Student: The target is an HPt domain-containing protein from bacteria: MSEGNELIDMEEILEIMDNDLELINECFQDFMNEYPQMLKNIQNAILSGDAKGLDSHAHKLKGSLRYLAASKTADIASKLEYKGKTGELEGTESILETLSESCEKLKVFMNAYKS

The starting nanobody, numbered sequentially along its chain, is: EVQLVESGGGLVQAGGSLRLSCAASGRTDEIYAMGWFRQAPGKERTFVARIFLRIGRPYYADSVKGRFTISRDNAKNTVYLQMNSLKPEDTAIYYCAARALPSSRGIYRYWGQGTQVTVSS

Predicted structure:
Amino acid sequence: MSEGNELIDMEEILEIMDNDLELINECFQDFMNEYPQMLKNIQNAILSGDAKGLDSHAHKLKGSLRYLAASKTADIASKLEYKGKTGELEGTESILETLSESCEKLKVFMNAYKS
Amino acid sequence: EVQLVESGGGLVQAGGSLRLSCAASGRTDEIYAMGWFRQAPGKERTFVARIFLRIGRPYYADSVKGRFTISRDNAKNTVYLQMNSLKPEDTAIYYCAARALPSSRGIYRYWGQGTQVTVSS
Repeated sequence: MSEGNELIDMEEILEIMDNDLELINECFQDFMNEYPQMLKNIQNAILSGDAKGLDSHAHKLKGSLRYLAASKTADIASKLEYKGKTGELEGTESILETLSESCEKLKVFMNAYKS
Repeated sequence: EVQLVESGGGLVQAGGSLRLSCAASGRTDEIYAMGWFRQAPGKERTFVARIFLRIGRPYYADSVKGRFTISRDNAKNTVYLQMNSLKPEDTAIYYCAARALPSSRGIYRYWGQGTQVTVSS
């Protein structure tokens, strides 16, 4: 059985948040407001060669995504976190581009969910 | 790998107040909710209150609504339980507990050792 194209596992997020739909909407709004700066922090770490910063900022974004049951996007952030841990920064700009695109898709989903 | 340490328990007269604290340490970055349970002698452990750490959304058992307040200080990885208007039936060991990712159907994965609260009449 394949996972299909779901960006957020709605059954899992309901479990995480005790079926509190207003809490889910608040968490969606919080993420939509904060992720652009989180991505910028990751970008700055990559541009400056700051592997520890890359690890830390990617880890924070990964945690936010897992809290929202957004595992596909969280896995992308995990790749950047691993690159930060190892200090091997080749390929990180491409991964960041994919992560940014996935976050934009999450934003579209979150906005459609509220309607 | 997460440790929870409760403090603030003690002996208090009915109608009095206590504030419990629970400090989380270790790998706390995946904890998304913390709460309190209590166990009176010879009874099952029961839910008291929990708080979602990111948004600060509390939830209370009916028996403590209006008397107890849960709060958090994320910078210190600590939650608090302010217990007012205490009654003898609030006497119990109070346990701090935490829910962590990955999700396990709302199961509290980490538990503290407990702190005794005794309310005398």

Tutor: Every structure and binding change here is a computational prediction, not an observation.

Student: Is R57N+S103Q harmful or helpful?

Tutor: Very harmful, by prediction. The binder's Arg57 originally forms salt bridges with target Asp20 and Glu26, and its Ser103 touches target Ile16. The mutant cannot be placed reliably, so its contacts are unknown.

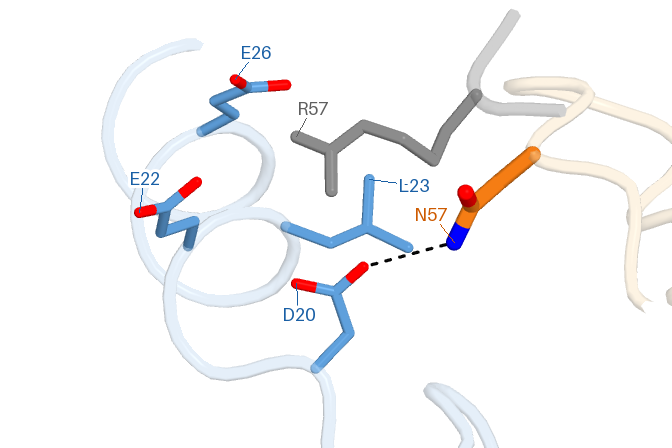
R57N beside target Asp20, Glu22, Leu23 and Glu26, with the old side chain gray, the new one orange and target residues blue. These views use one predicted model apiece and draw its polar contacts as dashes; the discussion ignores those that don't recur across predictions.

Student: Does L101V help or hurt?

Tutor: Neither, in the model. The shorter side chain trades target Ile16 and Arg66 for Gly63 and Tyr67, apparently an even exchange. The starting design remains the current lead.

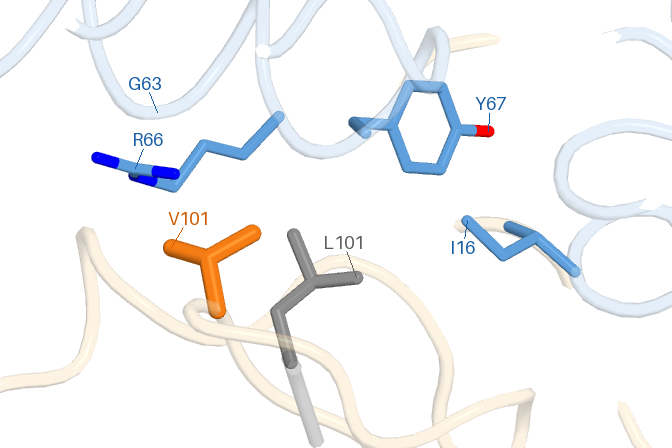
L101V with target Ile16, Gly63, Arg66 and Tyr67.

Student: What is the expected effect of R57N+S103V?

Tutor: It is expected to diminish binding greatly, and again no dependable pose emerges. Both Asn57 mutants remove a positive charge facing target acids, a plausible cause, though neither isolates it.

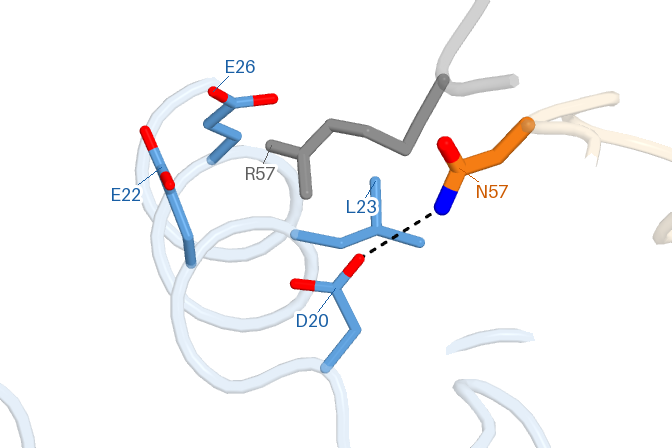
R57N with target Asp20, Glu22, Leu23 and Glu26.

Student: How does R99E+S103K+R105N alter recognition?

Tutor: Predicted recognition worsens sharply, and the binder shifts. Its Lys103 pairs with target Glu15, but it loses Arg99's salt bridge to target Asp18 and Arg105's backbone hydrogen bond to Glu15. Asp18 may also repel the new glutamate.

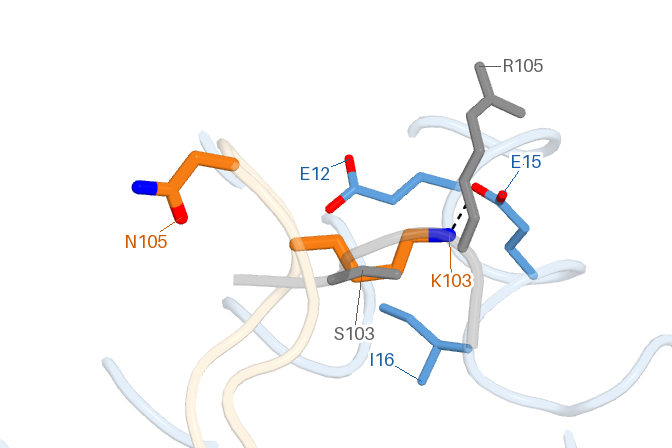
S103K+R105N with target Glu12, Glu15 and Ile16.

Student: Is R99K positive, negative or null for affinity?

Tutor: Null, the model suggests. Lysine keeps the salt bridge to target Asp18, so either positive side chain seems to serve. The mutation is not carried forward.

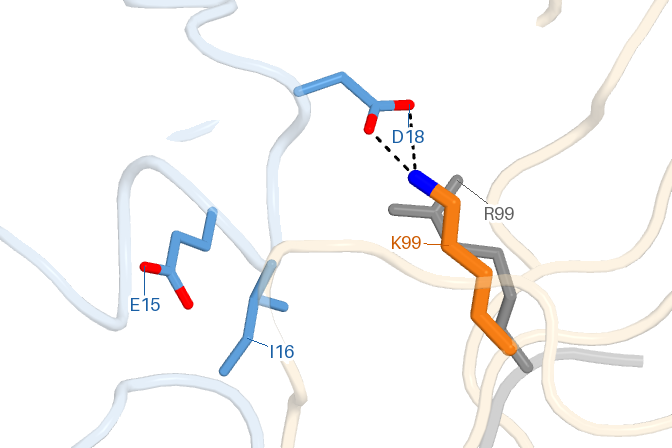
R99K with target Glu15, Ile16 and Asp18.

Student: Is F52S+R99K harmful or helpful?

Tutor: Harmful, as modelled. The binder's Phe52 lies against target Ile16, Met17, Asp18 and Leu23, whereas serine only grazes Asp18. The pose moves, and binder Lys99 switches to target Glu15. Since R99K alone is neutral, losing the ring from this largely hydrophobic patch is the likely cause.

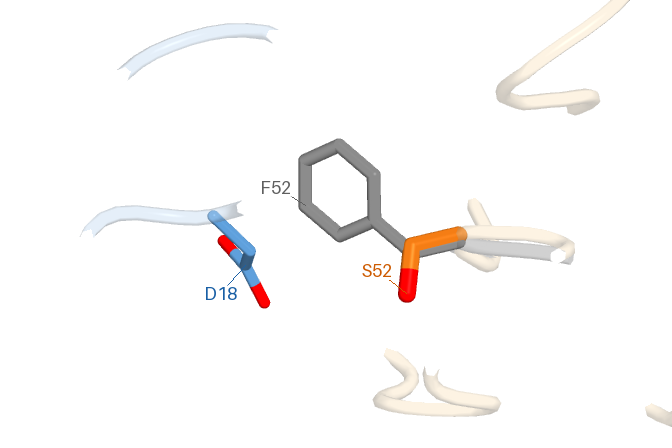
F52S near target Asp18, with the old binder laid onto the new pose.

Student: Does I55V+A100S+I107T help or hurt?

Tutor: It is predicted to help, and becomes the current lead. Binder Val55 still touches target Glu26 and Cys27 but gives up Leu23, while the other two positions have no stable target contact before or after. The contacts don't explain the gain.

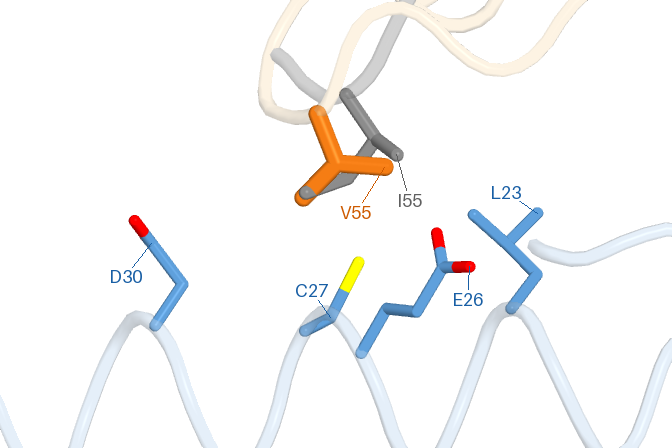
I55V with target Leu23, Glu26, Cys27 and Asp30.

Student: What should Y32R+R54V+R99E do to binding?

Tutor: It is expected to diminish it greatly, with no trustworthy pose. In the current lead, Tyr32 rests against target Ile16 and Tyr67, Arg54 hydrogen-bonds to target Ser64, and Arg99 pairs with target Asp18. All three change together, so the blame can't be divided.

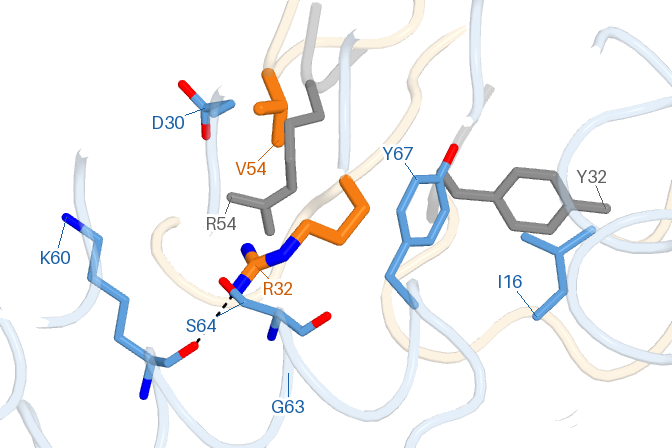
Y32R+R54V with target residues including Ile16, Ser64 and Tyr67.

Student: How does R57K+R99N change recognition?

Tutor: Modelled recognition worsens. Binder Lys57 preserves the current lead's salt bridges to target Asp20, Glu22 and Glu26, but binder Asn99 lets go of target Asp18. That lost charge pair is the likelier cause.

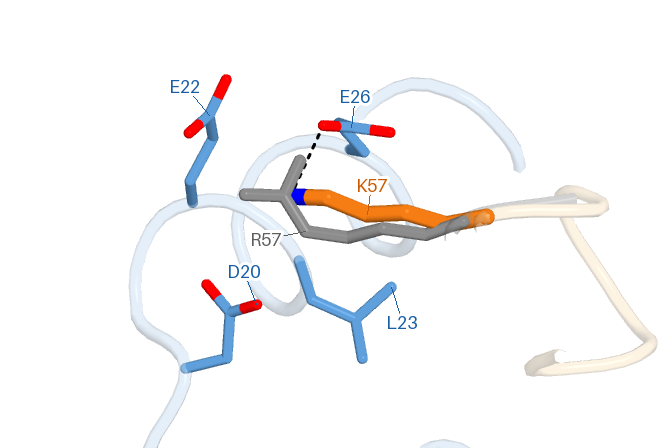
R57K with target Asp20, Glu22, Leu23 and Glu26.

Student: Rate D29T+R57K+R99Y as positive, negative or null for affinity.

Tutor: Strongly negative, by prediction. It replaces binder Asp29, which touches target His59, and removes a charge facing target Asp18. That charge may matter again, but the pose is too uncertain to tell.

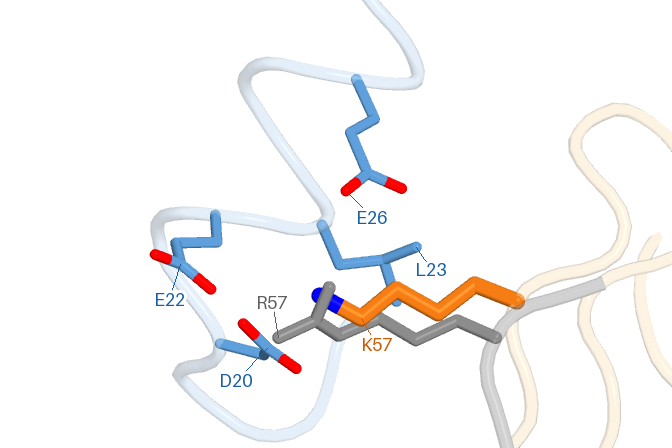
R57K beside target Asp20, Glu22, Leu23 and Glu26.

Student: Is P102D+R109A harmful or helpful?

Tutor: Helpful, the model says, and this mutant becomes the current lead. Neither position holds a target contact before or after. However, binder Leu101 now reaches target Tyr67, and binder Arg105 gains a salt bridge to target Glu12 and contact with Ile16. Perhaps their loop, CDR3, settles differently.

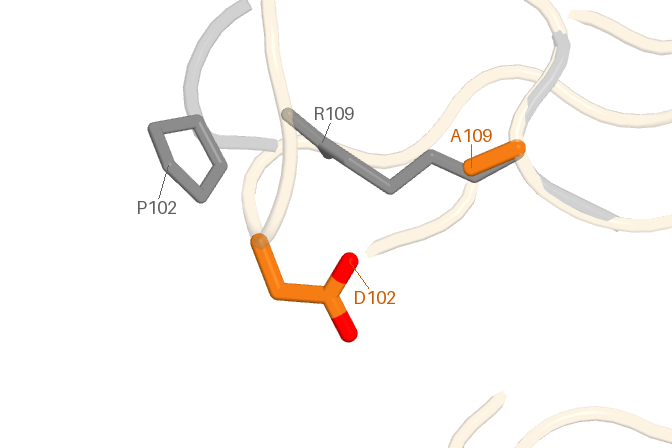
P102D+R109A, with the old binder laid onto the new pose and no target residue close enough to draw.

Student: Does R54L+R105M help or hurt?

Tutor: It hurts predicted binding. Binder Leu54 touches target Cys27 and Tyr67 but loses the hydrogen bond to Ser64. Binder Met105 still lies along target Glu12, Glu15 and Ile16, without the salt bridge. Nonpolar replacements thus keep some packing while giving up polar bonds, though neither mutation is isolated.

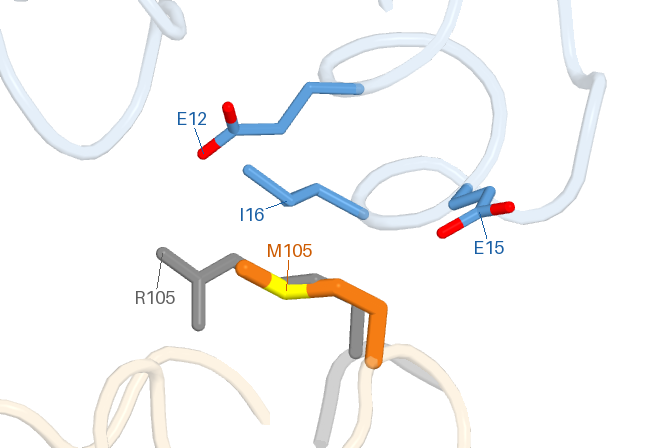
R105M with target Glu12, Glu15 and Ile16.

Student: What effect is expected from F52N+R105G?

Tutor: Much weaker binding is expected. Binder Asn52 hydrogen-bonds to target Tyr67 instead of covering the hydrophobic patch, and binder Gly105, lacking a side chain, merely brushes target Glu15 and Ile16. New polar contacts apparently can't repay the lost packing.

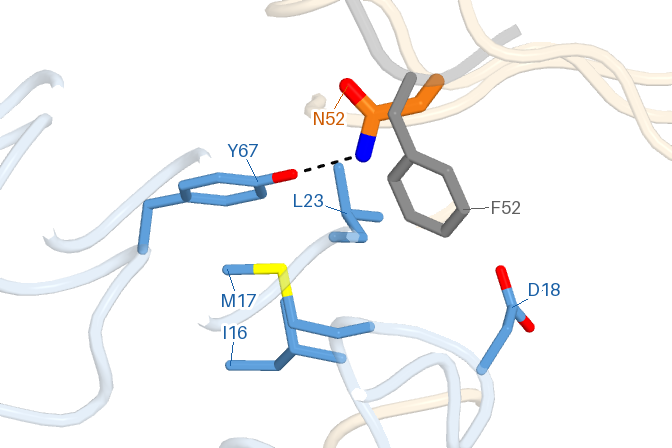
F52N with target Ile16, Met17, Asp18, Leu23 and Tyr67.

Student: How does R99H alter recognition?

Tutor: Computed recognition worsens greatly. The salt bridge to target Asp18 disappears, and histidine finds no lasting contact. It is shorter than arginine or lysine and mostly uncharged, so this single mutation suggests the position needs both reach and positive charge.

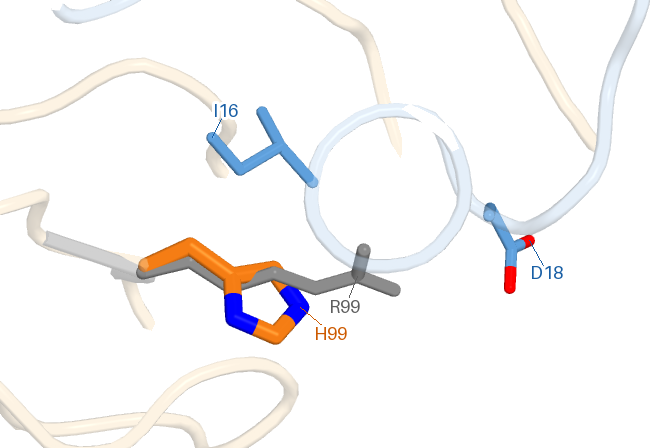
R99H with target Ile16 and Asp18.

Student: How would you rate P58T for affinity?

Tutor: Positive, by prediction, so it joins the current lead. Neither proline nor threonine engages the target steadily, but neighbouring Tyr59 gains a hydrogen bond to target Asp20, while binder Phe52 loses target Ile16. Removing proline may relax the backbone. That bond also appears in poorer mutants, so it is no guarantee.

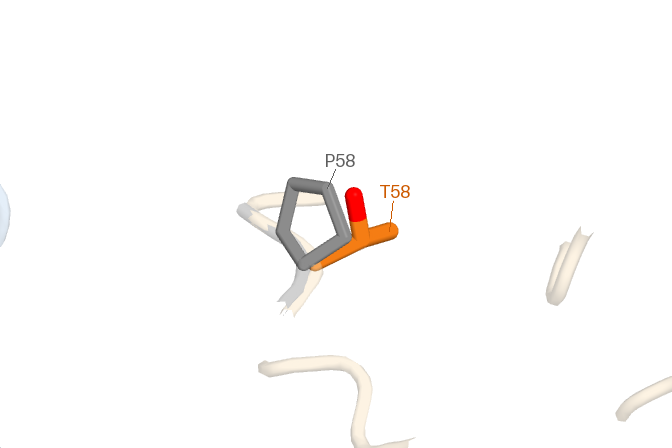
P58T, with no target residue close enough to draw.

Student: Is R50F harmful or helpful?

Tutor: Very harmful, in the model. Binder Arg50 forms a salt bridge with target Asp18, which phenylalanine scarcely reaches and cannot neutralise. Asp18 seems to want positive partners at both binder positions 50 and 99.

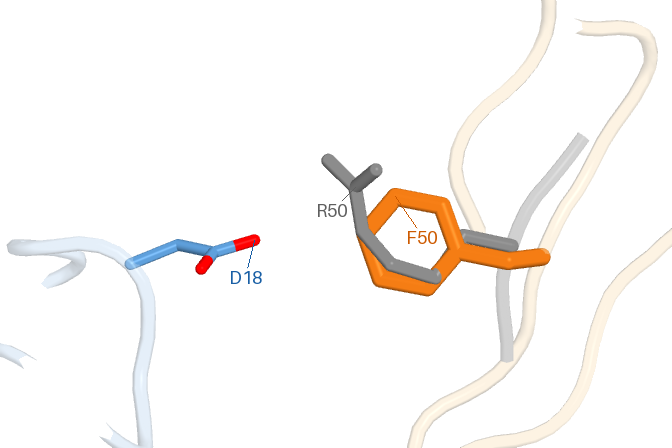
R50F with target Asp18.

Student: Does S104P help or hurt?

Tutor: Neither, as predicted. Neither residue makes a persistent target contact, and the loop seems to tolerate proline. The current lead keeps serine.

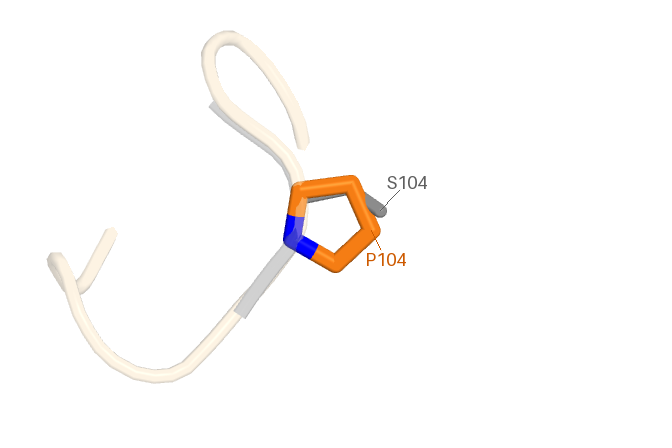
S104P, with no target residue near enough to show.

Student: What is the expected effect of R105Y?

Tutor: Essentially none is expected, so arginine stays. Tyrosine keeps contact with target Glu12, Glu15 and Ile16, replaces the Glu12 salt bridge with a hydrogen bond, and removes a like charge near target Arg66. Charge therefore looks dispensable here.

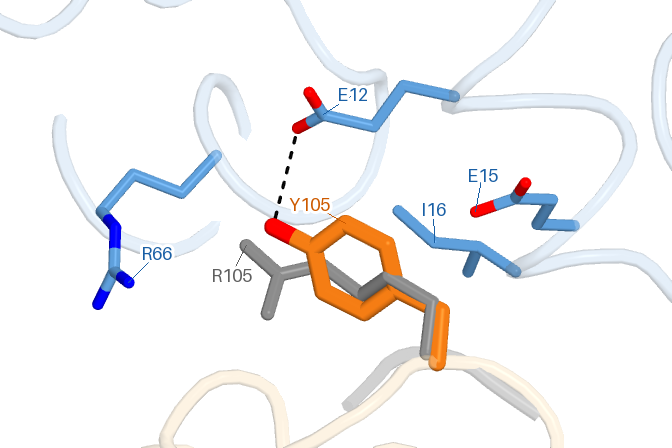
R105Y with target Glu12, Glu15, Ile16 and Arg66.

Student: How does R50H+F52M+R105H affect recognition?

Tutor: Predicted recognition worsens severely. Binder His50 offers target Asp18 a hydrogen bond in place of a salt bridge. Binder Met52 keeps target Leu23 but exchanges Met17 and Asp18 for Tyr67, and binder His105 loses target Glu15. The lost charge at 50 echoes R50F, though all three could contribute.

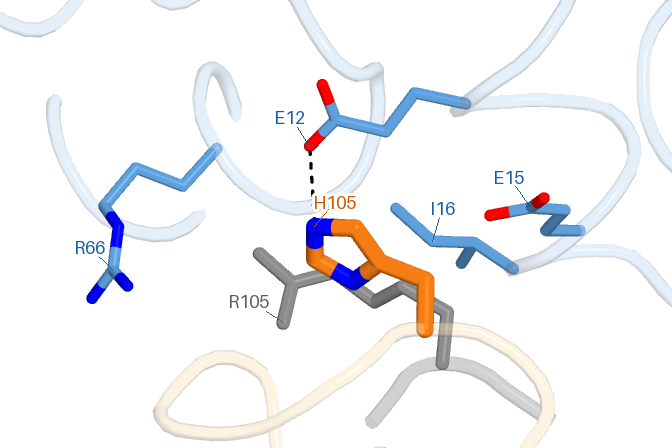
R105H with target Glu12, Glu15, Ile16 and Arg66.

Student: Which design is best overall?

Tutor: The one carrying I55V+P58T+A100S+P102D+I107T+R109A. It is predicted to bind far better than the start, with a confidently modelled interface: EVQLVESGGGLVQAGGSLRLSCAASGRTDEIYAMGWFRQAPGKERTFVARIFLRVGRTYYADSVKGRFTISRDNAKNTVYLQMNSLKPEDTAIYYCAARSLDSSRGTYAYWGQGTQVTVSS

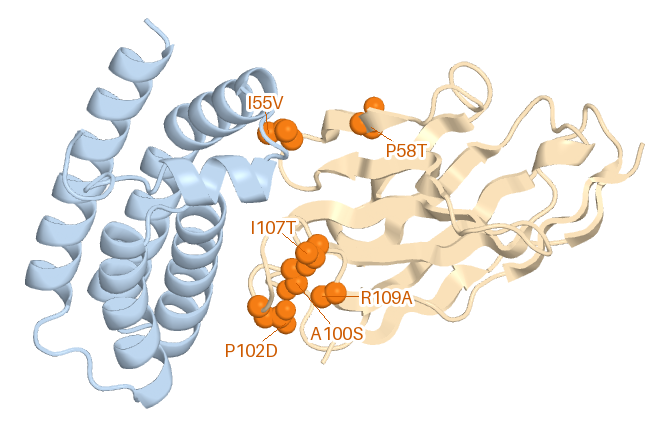
The final complex, with the target pale blue, the binder pale orange and side chains that differ from the start as orange spheres.

Student: What does this target want from a binder?

Tutor: The predictions favor long, positive side chains facing its acids: binder Arg50 and Arg99 at target Asp18, and binder Arg57 at target Asp20, Glu22 and Glu26. Lysine can substitute at 99. They also favor the binder's aromatic Phe52 over target Met17 and Leu23, and a large residue at 105, arginine or tyrosine, along target Glu12, Glu15 and Ile16.

Around these, the binder's Tyr32, Val55 and Leu101 supply packing, and its Arg54 and Tyr59 hydrogen-bond to target Ser64 and Asp20, though their individual worth is less certain. The gains come mostly from mutations at positions without steady target contact, so those are worth varying. The predictions argue against removing the positive charge at 50 or 99, and probably against neutralising 57 or putting a small polar residue at 52.